Student: The target is a bacterial iron-containing redox enzyme family protein: MFIEATVKPVHTADTPPITSLEGLKRHLDDVWRDLFRISSFLRAIQDGEVTKSLYALYLLETYHYTKHNARNQALVGVRYGDDHLYQKFCFKHAAEEVGHEMMALHDLKNLGLGAIDLEIPDPLPATTTLTAYLYWIAYQGNPLQRLGYSFWAEACYEYVLPMMAKVKEKLQLSTNQMTFFVSHADIDEEHSRIVNDMITRKCRVPADWQAIAEVMETSLRLTGKMMDEVYVEHHRLIAERAGRATFLLTLES

The starting design is a 67-residue minibinder: MSRKEQIEKLQDKIEKLADELYDLKEELKDKLDDDDDDDDDEIKELKREIERVHREIAREFLEFFNS

Folding the sequences together gives this model.
């Protein structure tokens, strides 16, 4: 009978445990820095390789995953009520998330896609994967872990503002064509404070911080993969005049 | 009613229900921490109200999501 003597991976990197908001924020900075280095979508934006159809494809996938945010947040509240204050937060935060996806849909209409309600393509595989992950971590695991998704999503203004300014200038977009981004920039400070307060009040053991950090990184990296699939889909649209959203070719006259 | 008006009404209702649920649960906790045996009927009523509010929250979200 053979028994393996070493079951632990010897390649596991040693990292300091995250035990504070400052530690969580430093980790968030590291993940964003890595995404800006490796993401084809983010590099395309930085290089000025952006079209109205690329922006529209991004808005379509943003509509797809954000329409689920209220529901998966509410699931945490329904599933877990042992902490009365945390349950109250879950339901209120879910209510605040309701309808955020409509801003993406309105921006699409303002790009000139007035029939978009009838033409919404299915989500890309990476978008479906992100959505499934968010439901999974809402359904099971550490009840605090979904705070990791809210932590980066409510704080993303700092990281995406320069990119969106470049997109606005390059494409000559009006504010009415970017309401999803503009509205989140104004609201995110208050929502960030609420999320941060909940994290600091509820994290009691290192495992709480670890669960939050893992969901933060994983959900952000899955969003990065969604962005990269948008980039690939855009090339299919332009180079092959094919794909899920050929109606967007009207934007490239 | 516009979708924006539907969203605002849901947000207002959930905010009120979530506050009510919290208050009821804190009242129940306080009564359970009190060693007074005379609270049994009040505890039963609080538990019924908590279940009602919990169901109402779930119903409001599900109806909205399915609309």
């Amino acid at each position: 009978m053979f028994i393996e003597a070493t079951v632990k991976p010897v390649h596991t990197a040693d990292t300091p445990p995250i035990t504070s908001l400052e530690g969580l924020k430093r980790h968030l900075d590291d993940v964003w820095r890595d995404l800006f280095r490796i993401s084809s979508f983010l590099r395309a934006i930085q290089d000025g390789e952006v079209t109205k159809s690329l922006y529209a494809l991004y808005l379509l996938e943003t509509y797809h995953y954000t329409k689920h945010n209220a529901r998966n947040q509410a699931l945490v509240g329904v599933r877990y009520g042992d902490d009365h204050l945390y349950q109250k937060f879950c339901f209120k935060h879910a209510a605040e998330e309701v309808g955020h996806e409509m801003m993406a849909l309105h921006d699409l209409k303002n790009l000139g896609l007035g029939a978009i309600d009838l033409e919404i393509p299915d989500p890309l595989p990476a978008t479906t994967t992100l959505t499934a992950y968010l439901y999974w971590i809402a359904y099971q695991g550490n009840p605090l872990q979904r705070l990791g998704y809210s932590f980066w999503a409510e704080a993303c203004y700092e990281y995406v503002l320069p990119m969106m300014a470049k997109v606005k200038e390059k494409l000559q977009l009006s504010t009415n064509q970017m309401t999803f981004f503009v509205s989140h920039a104004d609201i995110d400070e208050e929502h960030s404070r609420i999320v941060n307060d909940m994290i600091t009040r509820k994290c009691r053991v290192p495992a709480d911080w670890q669960a939050i950090a893992e969901v933060m990184e994983t959900s952000l990296r899955l969003t990065g993969k969604m962005m990269d699939e948008v980039y690939v889909e855009h090339h299919r649209l332009i180079a092959e005049r094919a794909g899920r959203a050929t109606f967007l070719l009207t934007l490239e006259s | 009613m516009s979708r924006k008006e539907q969203i605002e009404k849901l947000q207002d209702k959930i905010e009120k229900l979530a506050d009510e649920l919290y208050d009821l649960k804190e009242e129940l906790k306080d009564k359970l921490d009190d060693d007074d045996d005379d609270d049994d009927d009040e505890i039963k009523e609080l538990k019924r109200e908590i279940e009602r509010v919990h169901r109402e929250i779930a119903r409001e979200f599900l109806e909205f999501f399915n609309s």

Where do they meet?

Tutor: Every structure and outcome here is computed, not measured. The site is mostly helical. Target Phe91, Ala94, Ala95 and the loop residue Val98 form a nonpolar patch, flanked by His84, Gln87, Lys88 and Lys92. The binder's first helix runs along this stretch, and its second also reaches target Ala70, Arg71 and Ala74.

Student: Does Phe61→Gln, in the binder's second helix, tend to improve or spoil binding?

Tutor: It spoils predicted binding badly. Phe61 rests against target Ala74 and Ala94, whereas the variant has no reliable placement. Those small side chains probably leave room for a large hydrophobic ring, which a polar amide replaces poorly.

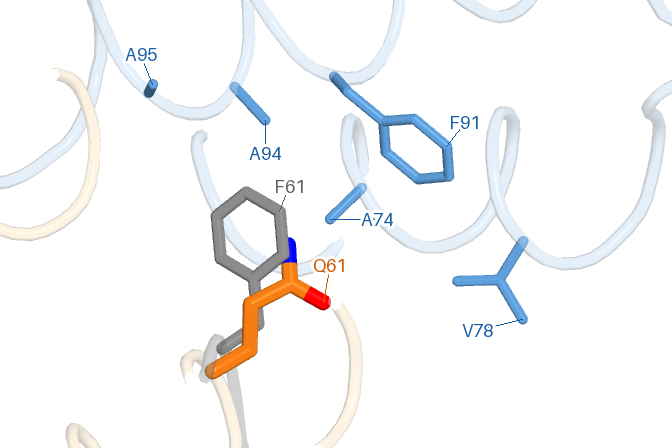
Phe61→Gln overlaid on the earlier pose near target Ala74, Phe91 and Ala94, with the old side chain gray, the new one orange and target residues blue. Dashes in these pictures mark polar contacts in a single prediction; only those that persist from model to model count as bonds in the text.

Student: What does Tyr22→Lys, in the first helix, do to affinity?

Tutor: It sharply lowers predicted affinity. Tyr22 lies across target His84, Leu85 and Lys88, and with lysine the docking becomes uncertain. Losing the broad ring and bringing a positive charge near Lys88 could both hurt.

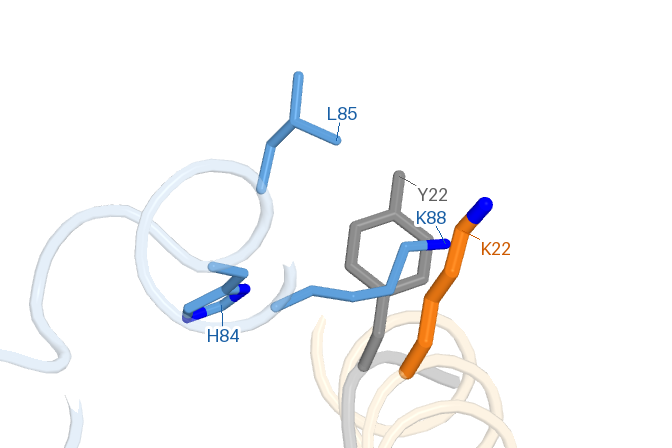
Tyr22→Lys overlaid on the earlier pose beside target His84, Leu85 and Lys88.

Student: Would Ile7→Tyr/Leu21→Gln strengthen the grip?

Tutor: No, the modelled grip weakens. In the first helix, Ile7 touches target Val98 and Gly99, and Leu21 touches target Phe91. The variant gives no trustworthy arrangement. Tyrosine may crowd the loop, or glutamine may suit Phe91 poorly, but this trial cannot separate them.

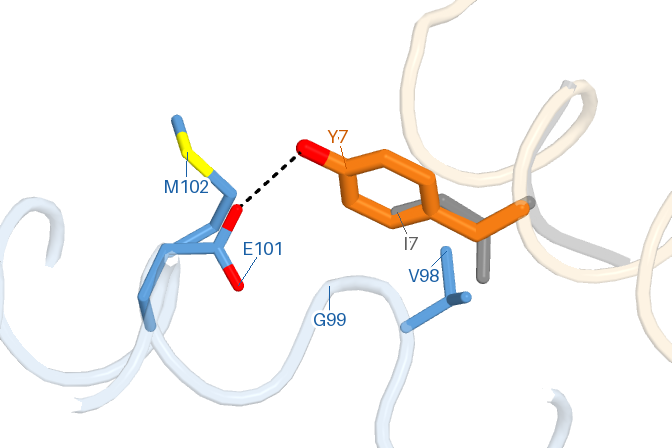
Ile7→Tyr near target Val98, Gly99, Glu101 and Met102.

Student: True or false: Glu15→Ser/Lys29→Glu would favor binding relative to the starting design.

Tutor: True, by prediction, and this becomes the working design. Both sit in the first helix. Position 15 only grazes target Lys92 before and after, while Glu29 settles against target His84, where Lys29 has no lasting contact. That added contact may help, though neither substitution is tested alone.

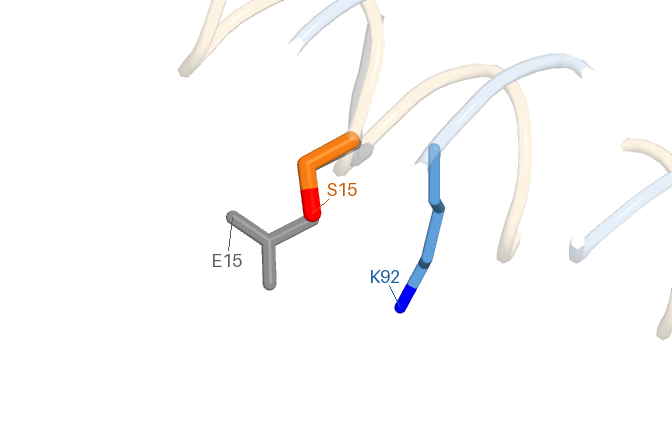
Glu15→Ser beside target Lys92.

Student: Following Glu26→Asp/Ile57→Val, how does the binder compare with the working design?

Tutor: It is predicted to bind far worse, with no dependable pose. Glu26 in the first helix hydrogen-bonds to target His84, and Ile57 in the second presses on target Phe91. Each substitution keeps the chemistry but removes a carbon, so either side chain may fall short of its partner.

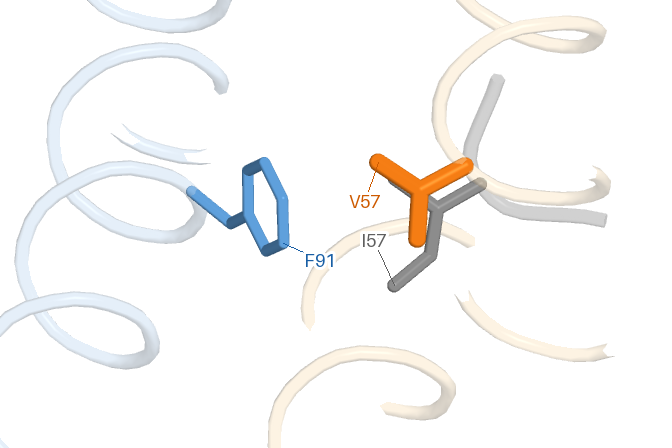
Ile57→Val beside target Phe91.

Student: Does Ile7→Leu tend to improve or spoil binding?

Tutor: It greatly spoils computed binding. Leu7 keeps the contact with target Gly99 but loses Val98, and a new hydrogen bond from binder Ser15 to target Lys92 does not compensate. Leucine and isoleucine are isomers, so where the side chain branches seems to matter.

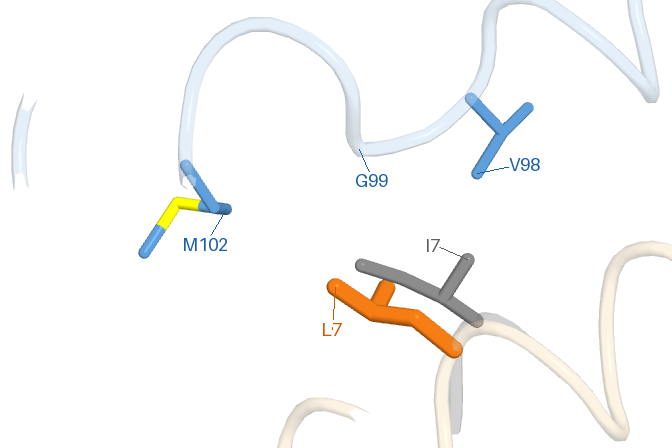
Ile7→Leu near target Val98, Gly99 and Met102.

Student: What does Arg3→His/Glu29→Ser do to affinity?

Tutor: Expected affinity falls steeply, and the binder's placement becomes unclear. Arg3, early in the first helix, has no stable target partner, while Glu29 meets target His84. Shortening residue 29 is a plausible cause, but an effect of His3 cannot be excluded.

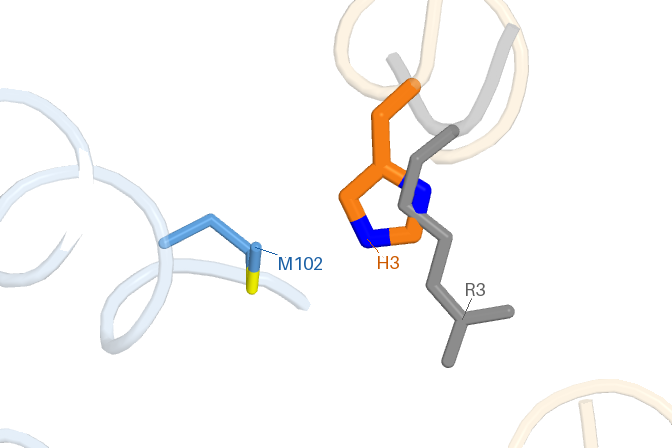
Arg3→His near target Met102.

Student: Would Leu10→Phe strengthen the grip?

Tutor: Yes, the predicted grip strengthens, and Phe10 joins the working design. From the first helix, leucine reaches only target Val98, while phenylalanine also covers Ala95, probably filling the nonpolar patch better. The backbone of binder Phe65 also recovers the hydrogen bond to target Arg71 seen in the starting design.

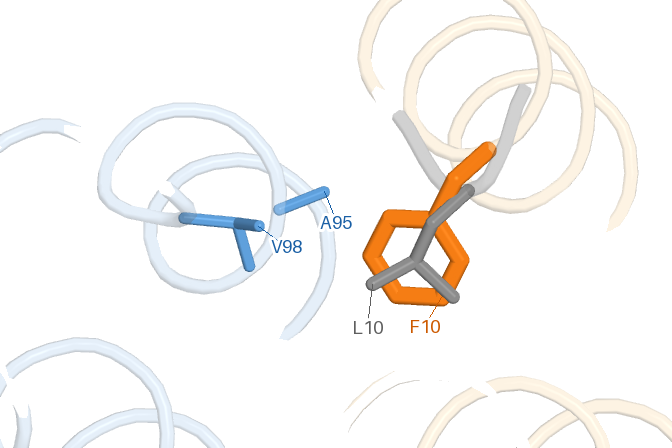
Leu10→Phe beside target Ala95 and Val98.

Student: True or false: His54→Asp would favor binding.

Tutor: True in the prediction, so it is kept. His54, in the second helix, only brushes target Gln87, and Asp54 has no persistent target contact. The contacts do not explain this gain.

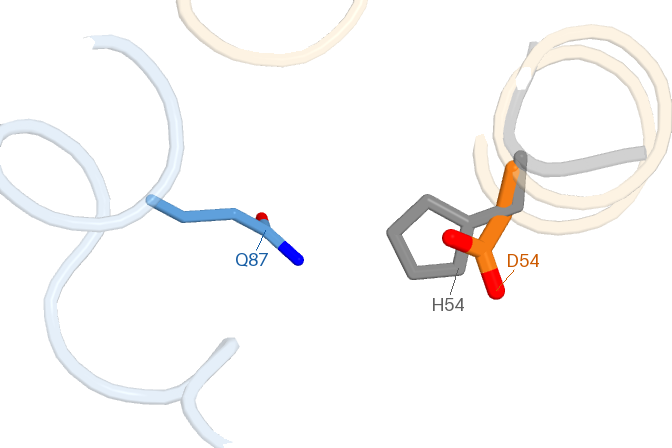
His54→Asp near target Gln87.

Student: Following Asp35→Gly/Phe64→Ile, how does the binder compare?

Tutor: It is predicted to bind better than the working design, and both substitutions carry forward. Position 35, in the binder's loop, engages nothing on the target either way. In the second helix, Ile64 leans on target Val98 just as Phe64 does. The branched side chain may fit better, but this pair alone cannot assign credit.

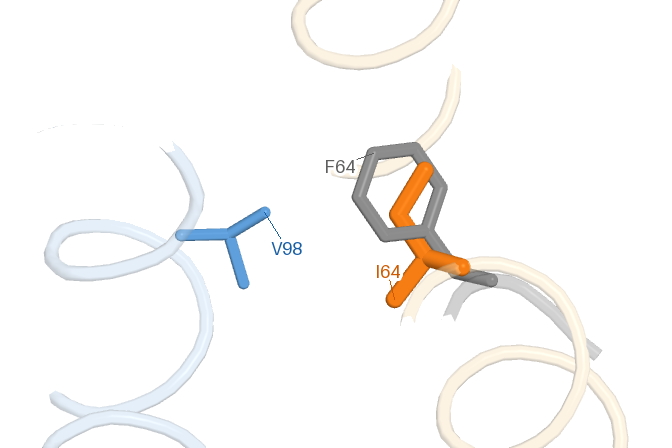
Phe64→Ile beside target Val98.

Student: Does Asp30→Glu tend to improve or spoil binding?

Tutor: It seems to do neither in the model, so Asp30 stays. Neither acid at this first-helix position holds the target. Binder Leu21 picks up target Phe91 and binder Phe61 picks up target Ala95, without evident benefit.

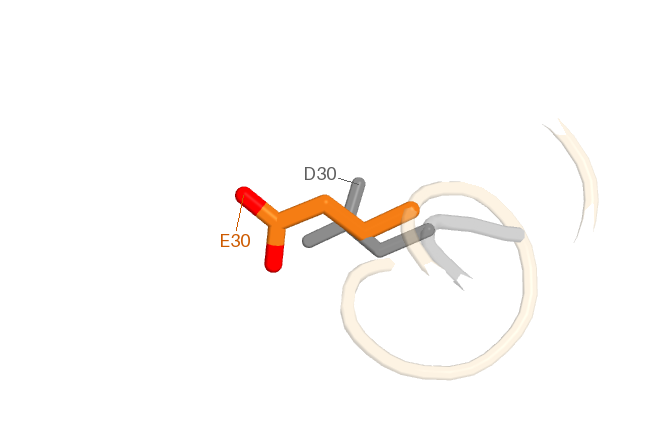
Asp30→Glu, with no target residue close enough to draw.

Student: What does the reversal Gly35→Asp do to affinity?

Tutor: Predicted affinity holds steady, and the working design keeps Gly35. Neither loop residue makes a lasting target contact. Since this variant retains Ile64, the earlier gain probably comes from Phe64→Ile.

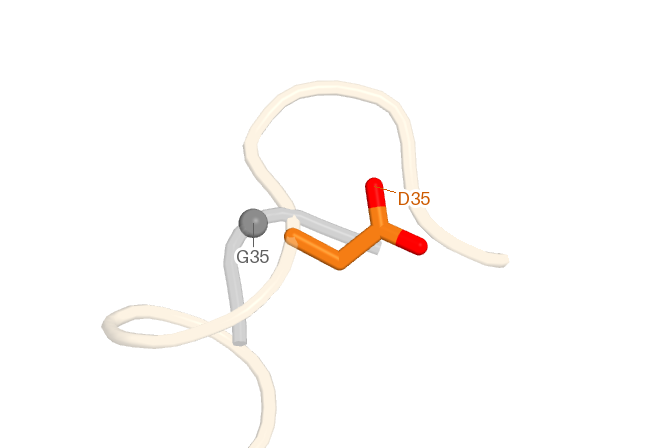
Gly35→Asp, with no target residue within drawing range.

Student: Would Gln6→Glu/Asp12→Lys strengthen the grip?

Tutor: No, computed binding stays roughly where it is, and neither is adopted. Both first-helix positions lack steady target partners before and after, which may be why the charge changes are tolerated together.

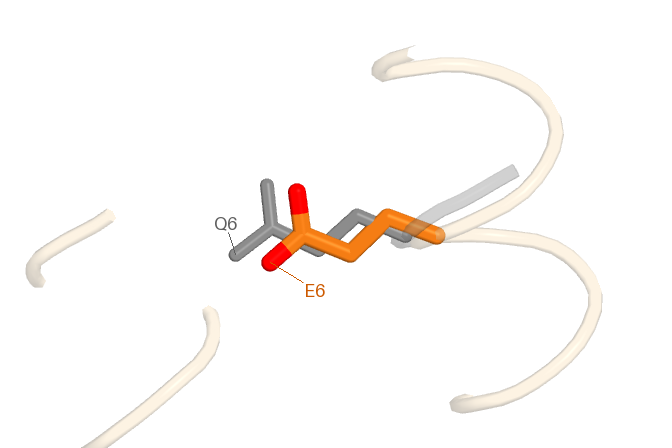
Gln6→Glu, with no target residue near enough to show.

Student: True or false: Lys25→Thr would favor binding.

Tutor: False; it strongly disfavors predicted binding. From the first helix, Lys25 lies along target His84 and hydrogen-bonds to target Gln87 and the backbone of Gly81. Threonine still touches His84 and even hydrogen-bonds to it, but loses the other partners, presumably because it is too short.

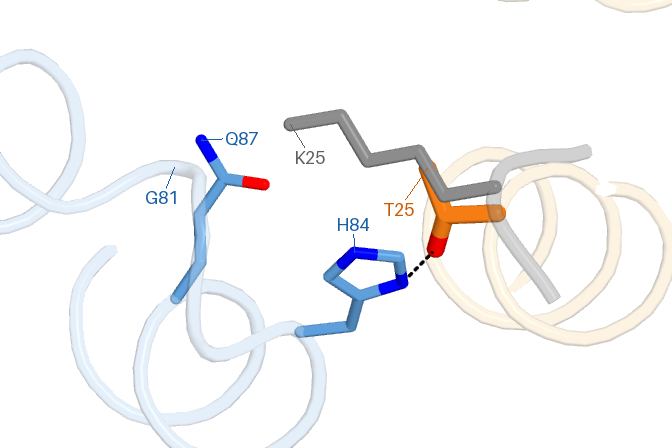
Lys25→Thr among target Gly81, His84 and Gln87.

Student: Following Glu29→Tyr/Phe65→Glu, how does the binder compare?

Tutor: It is expected to bind worse than the working design. Tyr29 keeps the contact with target His84. At the end of the second helix, Phe65 nestles against target Ala70 and Arg71 and makes a backbone hydrogen bond to Arg71; Glu65 trades all that for a salt bridge to Arg71. Binder Phe61 also shifts from target Phe91 to Ala95, while binder Leu21 gains Phe91. The salt bridge may not repay the lost packing, though Tyr29 could share the blame.

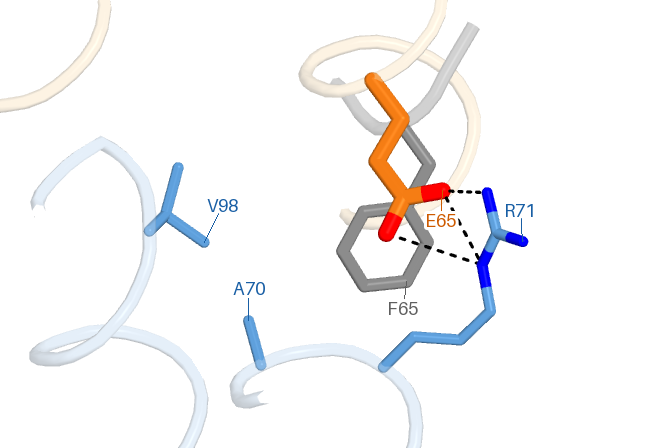
Phe65→Glu near target Ala70, Arg71 and Val98.

Student: Which design comes out best overall?

Tutor: The one carrying Leu10→Phe/Glu15→Ser/Lys29→Glu/Asp35→Gly/His54→Asp/Phe64→Ile. It is predicted to bind far better than the start, with a confidently modelled interface: MSRKEQIEKFQDKISKLADELYDLKEELEDKLDDGDDDDDDEIKELKREIERVDREIAREFLEIFNS

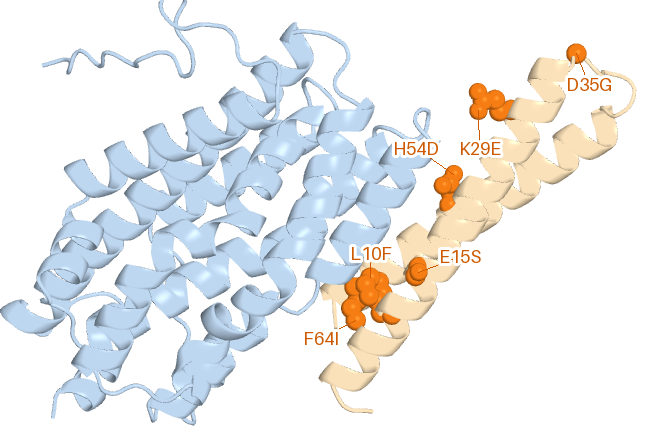
The final complex, with the target pale blue, the binder pale orange and side chains that differ from the start as orange spheres.

Student: What does this target want from a binder?

Tutor: The predictions favor closely fitted hydrophobic side chains on the nonpolar patch. Binder Ile7, Phe10 and Ile64 surround target Val98; binder Ile14, Ile57 and Phe61 cover target Phe91; and binder Phe65 meets target Ala70 and Arg71. Around target His84, they favor the binder's aromatic Tyr22 and long, charged Lys25, Glu26 and Glu29. Binder Gln11 bonds to the backbone of target Ala95 and binder Asp19 pairs with target Lys92, though these, like Ile14, go untested.

They argue against glutamine at 61, lysine at 22, threonine at 25 and even leucine at 7. Paired trials also caution, less certainly, against shortening residues 26, 29 or 57 and making 21 or 65 polar. Shape and reach appear to count even when a substitution looks conservative.